Scientist: The target is a bacterial anti-sigma factor antagonist.

Target sequence: MAQVNRRTVGDVSIVALTGNITIGVGDVVLRGAVQDELNDGSTKILLDLKNVTTIDSSGIGELVSAYTTATNRGAKLKLVNLPPKIHDILAITQLITVFDVYDTEDEAVKSFA

Starting minibinder sequence: SDEEREERKREIRKAIAKLFDEFKEPMSQVFDLLEKMKKTSDGKKLEEYKKRIEELRKKIQALVAEIFRLARMLN

The predicted pose of the binder on its target:
Amino acid sequence: MAQVNRRTVGDVSIVALTGNITIGVGDVVLRGAVQDELNDGSTKILLDLKNVTTIDSSGIGELVSAYTTATNRGAKLKLVNLPPKIHDILAITQLITVFDVYDTEDEAVKSFA
Amino acid sequence: SDEEREERKREIRKAIAKLFDEFKEPMSQVFDLLEKMKKTSDGKKLEEYKKRIEELRKKIQALVAEIFRLARMLN
């Protein structure tokens, strides 16, 4: 099961993902949440992955797609609280260099300034 | 013309979708290799898996670079 919780700190939109970011459900939830933020006019989007338990190749693809879509629309999309498994996948594929990744929400929010 | 520009954008979007589709297999293979590496202590197998991951990394990076290049053409 995948859930999304959307909130705001200042002018930063925080999209917190919980559960499985996998083909058919979680990847769709992630895509929809980012699309909703962009359609609402958000230009500073922070994906909080603290409670993500599982990810597959489609989930990784959706992270790249979300970053690409946000960038193409003039927004910045950043990541915070990467679980070790997600960090390791992104590191070994060097996809980690695509994203701006932070260890804490406070650091991430400050980085948008 | 506006019609030619919109047709080019449609073709670019199709190409991007195809690249994301092509992305799945090499990425899935990285997941598989990482699981295999957890299950072995054989140094020669570990080196083989690392080499295969390196090849997949280059393929993934090339796909992502092309996605980004095409996405910039939509602006």
């Amino acid at each position: 099961m995948a859930q999304v919780n959307r909130r705001t700190v200042g002018d930063v939109s925080i999209v917190a993902l919980t559960g499985n970011i996998t083909i058919g459900v979680g990847d769709v939830v992630l895509r929809g949440a980012v699309q909703d933020e962009l359609n609402d006019g958000s230009t500073k989007i922070l994906l909080d992955l603290k409670n993500v338990t599982t990810i597959d190749s489609s989930g990784i693809g959706e992270l790249v797609s979300a970053y690409t879509t946000a960038t193409n629309r003039g927004a910045k999309l950043k990541l915070v609280n990467l679980p070790p498994k997600i960090h390791d996948i992104l590191a070994i594929t060097q996809l980690i260099t695509v994203f701006d990744v932070y260890d804490t929400e406070d650091e991430a929010v400050k980085s948008f300034a | 013309s506006d019609e030619e520009r919109e047709e080019r954008k449609r073709e670019i979007r199709k190409a991007i979708a195809k690249l994301f589709d092509e992305f799945k297999e090499p990425m899935s293979q990285v997941f598989d290799l990482l699981e295999k590496m957890k299950k072995t202590s054989d140094g020669k197998k570990l080196e083989e898996y690392k080499k295969r991951i390196e090849e997949l990394r280059k393929k993934i990076q090339a796909l992502v670079a092309e996605i980004f290049r095409l996405a910039r053409m939509l602006n």

All structures and effects of sequence changes here are computed predictions, not measurements.

The first mutant combines Asp42Ser and Gln61Met in the binder. What happens?

Colleague: Asp42 lies in a loop with no lasting target contact, while Gln61, on helix 2, touches target Gln94 and hydrogen-bonds to the backbone of Thr93 and Gln94. Predicted binding is stronger, so both replacements are kept. Met61 gives up the hydrogen bonds and rests against target Gln94 and Leu95. A nonpolar side chain may suit that leucine, though neither replacement is tested alone.

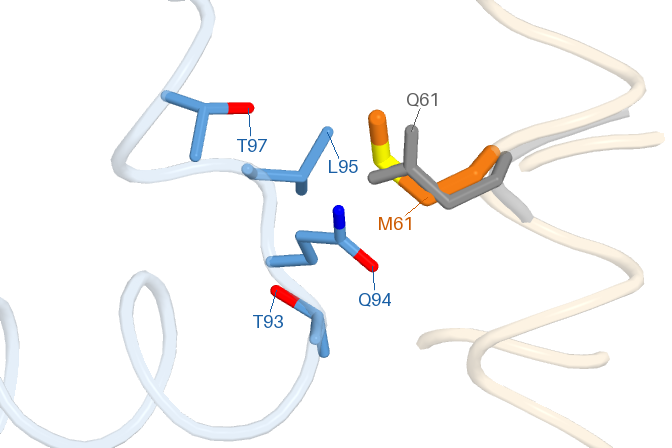
Gln61Met near target Thr93, Gln94 and Leu95, with the old side chain gray, the new one orange and target residues blue. These views use one predicted model apiece and draw its polar contacts as dashes; only those that persist from model to model count as bonds in the text.

Scientist: What about Phe31Ala with Phe68Ser on that design?

Colleague: Phe31, on helix 1, covers target Ile55, Asp56, Ser57, Ile60 and Ile89, and Phe68, on helix 2, meets target Tyr67, Thr68 and Val98. This mutant has much weaker predicted binding. It cannot be placed reliably on the target, probably because removing both rings sacrifices too much nonpolar contact.

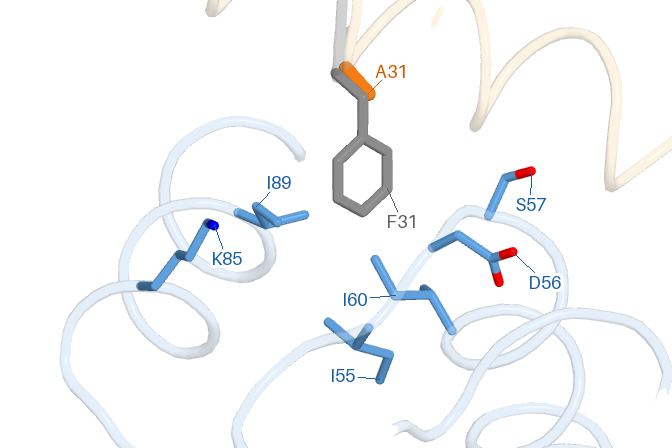
Phe31Ala beside target Ile55, Asp56, Ser57, Ile60 and Ile89.

Scientist: And Phe23Tyr alone?

Colleague: Phe23, on helix 1, sits against target Ile60, Gly61 and Leu95. Predicted binding is far weaker than for the best design so far, and no dependable bound arrangement emerges. Tyrosine adds only a hydroxyl, so this nonpolar spot may lack the room or the hydrogen-bond partner for it.

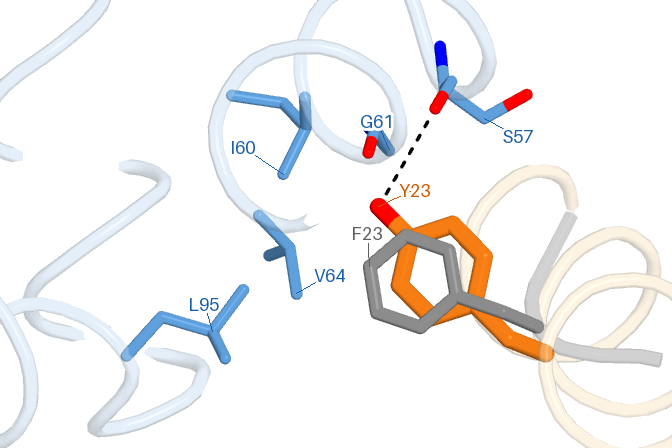
Phe23Tyr with target Ile60, Gly61, Val64 and Leu95.

Scientist: Suppose Phe23Tyr comes with Arg57Phe.

Colleague: Besides changing that same ring, this replaces a helix 2 arginine that touches target Thr93 and hydrogen-bonds to Gln94. Again predicted binding is much weaker, with the binder's position uncertain. Tyr23 could account for that by itself, so it says little about Phe57.

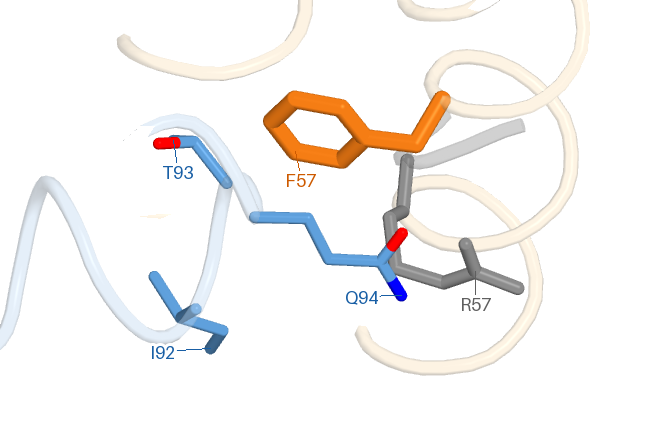
Arg57Phe near target Ile92, Thr93 and Gln94.

Scientist: How does Phe23Leu with Arg57Tyr fare?

Colleague: The same contacts are at stake: Phe23 with target Ile60, Gly61 and Leu95, and Arg57 with target Thr93 and Gln94. The pair weakens predicted binding sharply and yields no trustworthy complex. Leucine may fail to fill the space of a flat ring, although Tyr57 could also contribute.

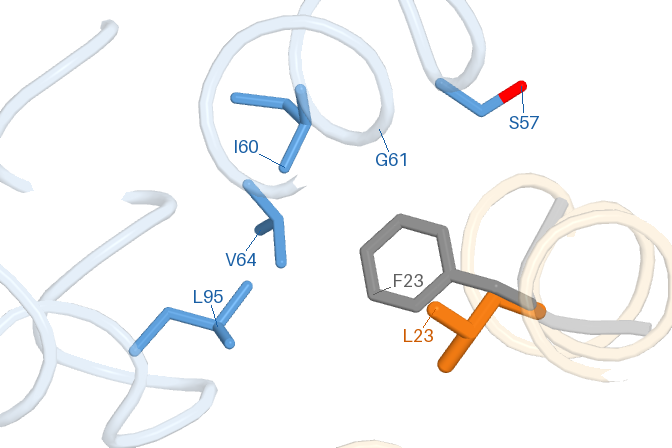
Phe23Leu, laid onto the earlier design's pose, with target Ile60, Gly61 and Leu95.

Scientist: What do Glu35Asp and Arg57Ser do together?

Colleague: Glu35, on helix 1, has no consistent target partner, and Arg57 still reaches target Thr93 and Gln94. Predicted binding becomes stronger, making this the best design so far. Asp35 also stays off the target, while binder Ser57 touches target Thr93 and hydrogen-bonds to its backbone. A short polar side chain seems to fit there, but the gain could come from either replacement.

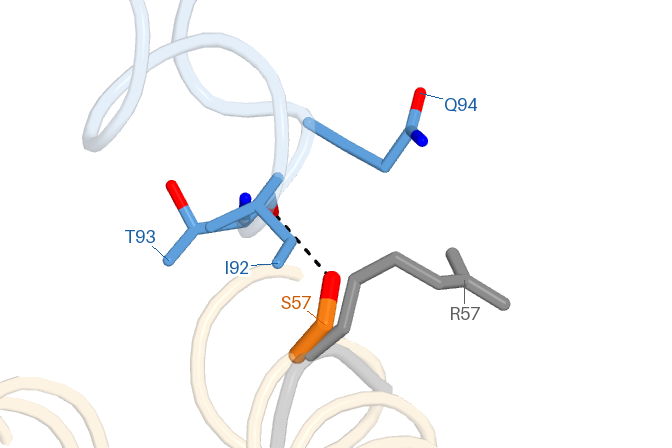
Arg57Ser alongside target Ile92, Thr93 and Gln94.

Scientist: What if Ser57Arg puts the arginine back, leaving Asp35?

Colleague: That removes the serine's bond to the backbone of target Thr93. Predicted binding is about the same, so the binder keeps Ser57. Arginine again touches target Thr93 and hydrogen-bonds to Gln94, perhaps an even trade. This suggests Asp35 has a part in the previous gain, though its contacts don't explain how.

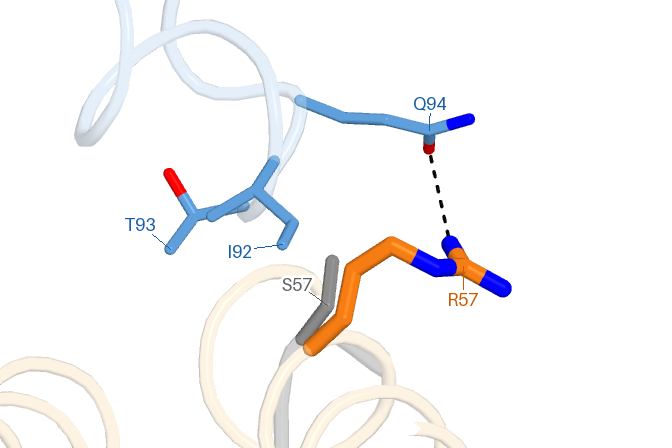
Ser57Arg alongside target Ile92, Thr93 and Gln94.

Scientist: What about Pro26Ala?

Colleague: Pro26 lies within helix 1 and makes no regular contact with the target. The mutant shows stronger predicted binding and is carried forward. Ala26 has no target partner either, but binder Phe23 now reaches target Val64, Lys24 reaches target Ser58, and Met61 reaches target Val98, while the contact between the two chains' Val64 residues disappears. Proline interrupts a helix's backbone hydrogen bonding, so alanine plausibly lets helix 1 seat its side chains better.

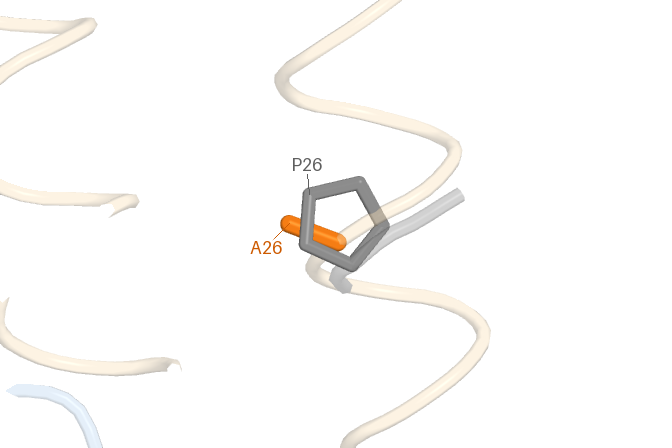
Pro26Ala, with no target residue near enough to be drawn.

Scientist: From there, how do Phe31His and Ala71Lys behave?

Colleague: Phe31 covers the patch around target Ile55, Ile60 and Ile89, and Ala71, on helix 2, makes a backbone hydrogen bond with target Asn72. Predicted binding comes out far weaker. His31 only grazes its patch, whereas Lys71 hydrogen-bonds to target Thr68, Thr69 and the Ser65 backbone. A smaller, polar ring probably suits the isoleucines poorly, but the two effects aren't separated.

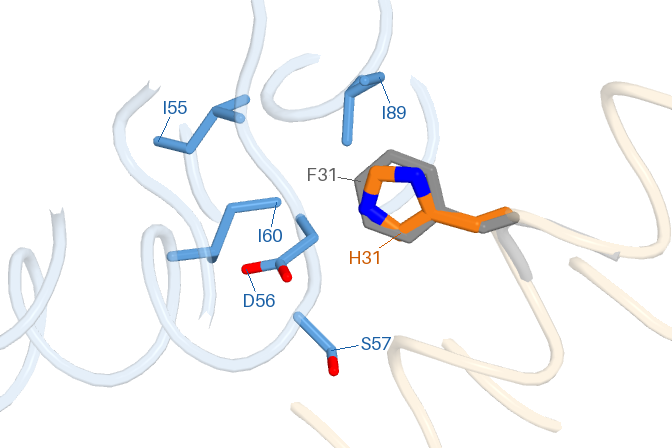
Phe31His beside target Ile55, Asp56, Ser57, Ile60 and Ile89.

Scientist: And Met27Asn?

Colleague: Met27, on helix 1 between Phe23 and Phe31, lies against target Ser57, Ile60 and Thr93. This single replacement makes predicted binding much weaker. Asn27 hydrogen-bonds to the backbone of target Ser57 and still touches target Ile60, but loses Thr93. Binder Phe23 also loses target Ile60 and Leu95, so a short polar residue here seems to unsettle the neighboring nonpolar contacts too.

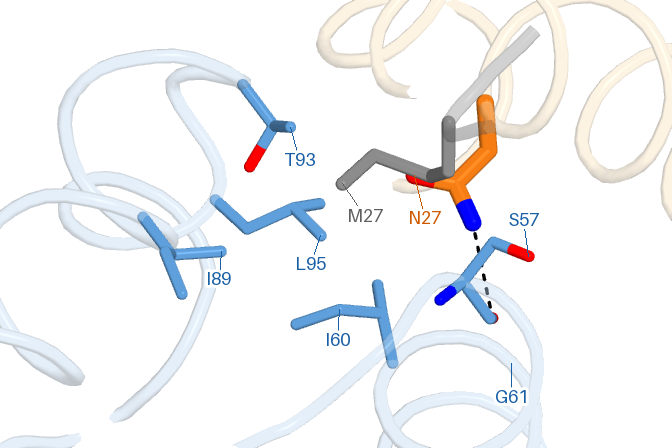
Met27Asn among target Ser57, Ile60, Thr93 and Leu95.

Scientist: What comes of Lys24Ala with Asn75Gly?

Colleague: Lys24, on helix 1, touches target Ser58, and Asn75, at the binder's tail, just brushes target Asn72. Predicted binding is weaker than for the best design so far. Ala24 only skims target Ser57, and Gly75 holds no contact. Losing lysine's reach may be the cost, or glycine may loosen the end of the helix.

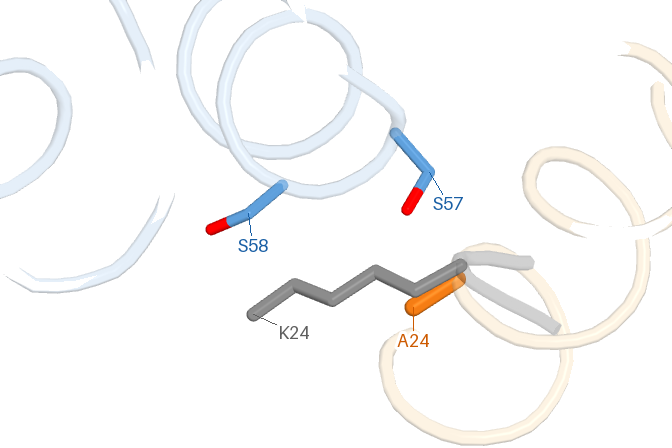
Lys24Ala near target Ser57 and Ser58.

Scientist: How about Phe23Asn with Lys24Arg?

Colleague: Phe23 now contacts target Ile60, Gly61, Val64 and Leu95, with Lys24 beside it on target Ser58. The result is far weaker predicted binding, without a reliable placement. Arginine's share is unknown, but asparagine is small and polar, and the loss fits the apparent need for phenylalanine at 23.

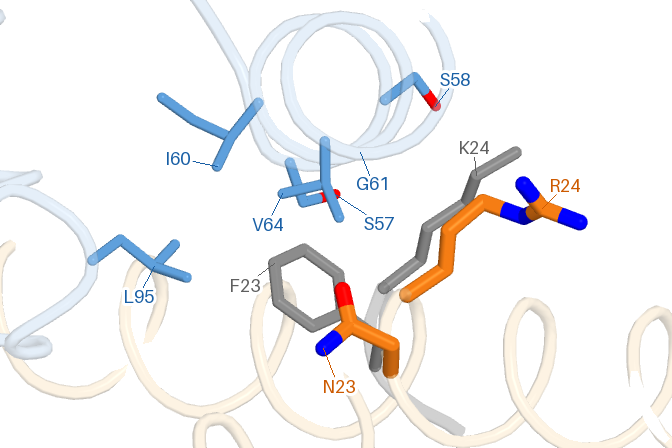
Phe23Asn and Lys24Arg with target Ser58, Ile60, Gly61, Val64 and Leu95.

Scientist: What happens with Phe20Met and Phe68Gln?

Colleague: Phe20, on helix 1, leans on target Val64 and Ser65, and Phe68 on target Tyr67, Thr68 and Val98. Predicted binding is essentially unchanged, and neither replacement is kept. Met20 shifts to target Gly61, and Gln68 only brushes the old ring's partners. Binder Val64 picks up target Val64 and Val98, which may compensate.

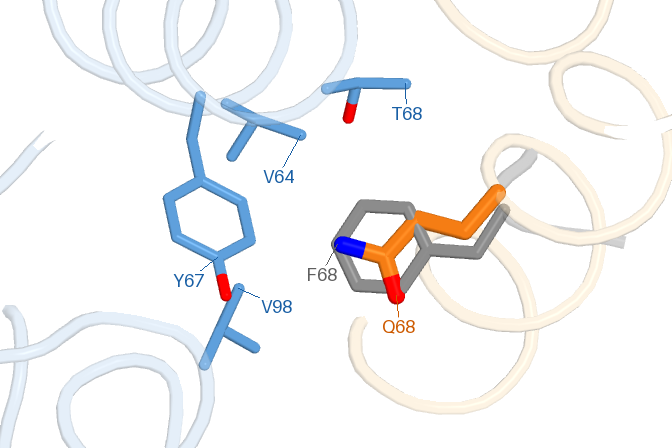
Phe68Gln next to target Val64, Tyr67, Thr68 and Val98.

Scientist: And Phe31Leu together with Ser57Arg?

Colleague: Phe31 spans the target's isoleucine patch, and binder Ser57 bonds to the backbone of target Thr93. Predicted binding stays about level, so the best design so far stands. Leu31 retains target Asp56 and Ile89, Arg57 hydrogen-bonds to target Gln94, and binder Lys24 and Leu34 gain target Ser57 and Ile92, respectively. Leucine may supply enough nonpolar bulk where alanine and histidine do not.

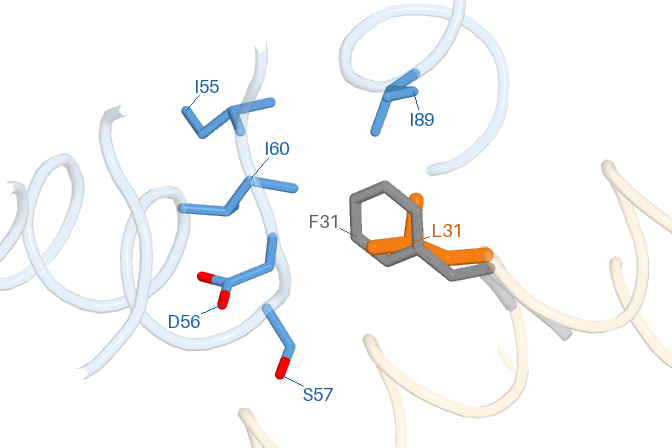
Phe31Leu beside target Ile55, Asp56, Ile60 and Ile89.

Scientist: What does Phe20Ile do alone?

Colleague: It replaces the ring lying on target Val64 and Ser65, and predicted binding is weaker. Ile20 keeps only Ser65, although binder Lys24 gains a salt bridge with target Glu62. Isoleucine branches close to the backbone and may adapt to this surface less well than phenylalanine or flexible methionine.

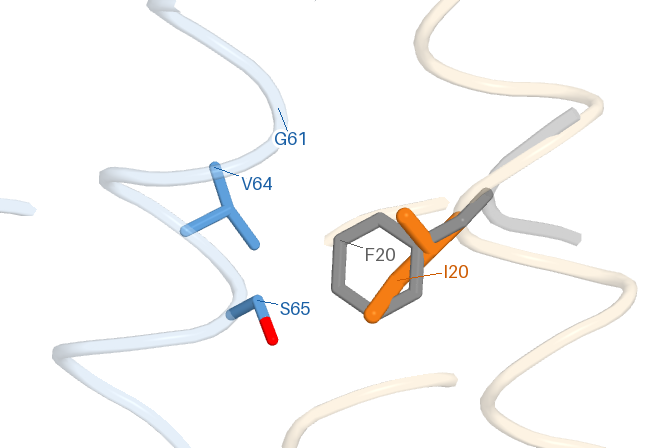
Phe20Ile near target Gly61, Val64 and Ser65.

Scientist: And Phe68Trp?

Colleague: Phe68 rests on target Tyr67, Thr68 and Val98. There is no appreciable change in predicted binding, so phenylalanine stays. Trp68 keeps those partners and adds a hydrogen bond to target Thr68. The site seems to accept a larger ring without rewarding it.

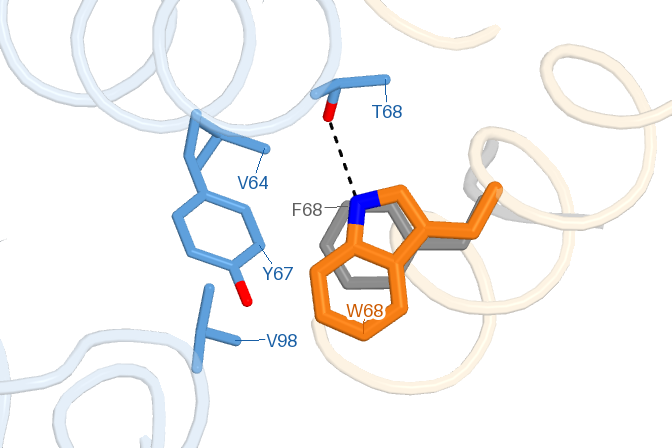
Phe68Trp next to target Tyr67, Thr68 and Val98.

Scientist: Which design is best overall?

Colleague: The one carrying Pro26Ala, Glu35Asp, Asp42Ser, Arg57Ser and Gln61Met, whose predicted binding is much stronger than the starting design's.

Its sequence: SDEEREERKREIRKAIAKLFDEFKEAMSQVFDLLDKMKKTSSGKKLEEYKKRIEELSKKIMALVAEIFRLARMLN

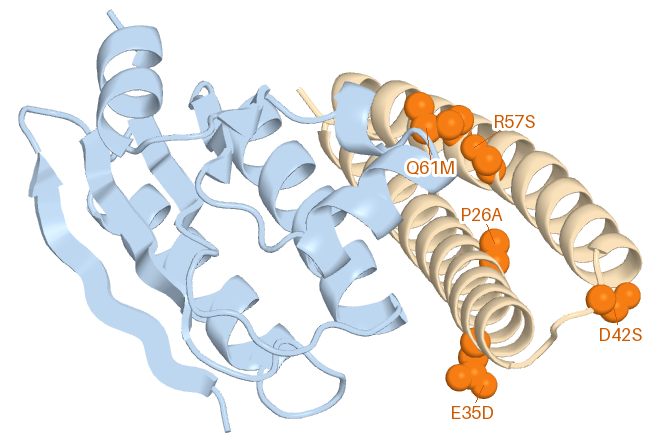
The whole final complex, with the target pale blue, the binder pale orange and side chains that differ from the start as orange spheres.

Scientist: So what does this target want from a binder?

Colleague: The predictions favor a nonpolar stripe on helix 1, formed by Phe23, Met27 and Phe31, over the surface around target Ile60, Ile89 and Leu95. They favor phenylalanine at 23, a long nonpolar side chain at 27 and a bulky one at 31, where leucine is tolerated alongside Arg57. Alanine is preferred to proline at 26, phenylalanine to isoleucine at 20, and Lys24 seems worth keeping.

On helix 2, the favored design sets Met61 against target Leu95 and Val98. Binder position 57 accepts serine or arginine, hydrogen-bonding to target Thr93 or Gln94, and position 68 appears fairly permissive. The main things to avoid are proline within helix 1 and small or polar side chains in its stripe, even when they offer a new hydrogen bond.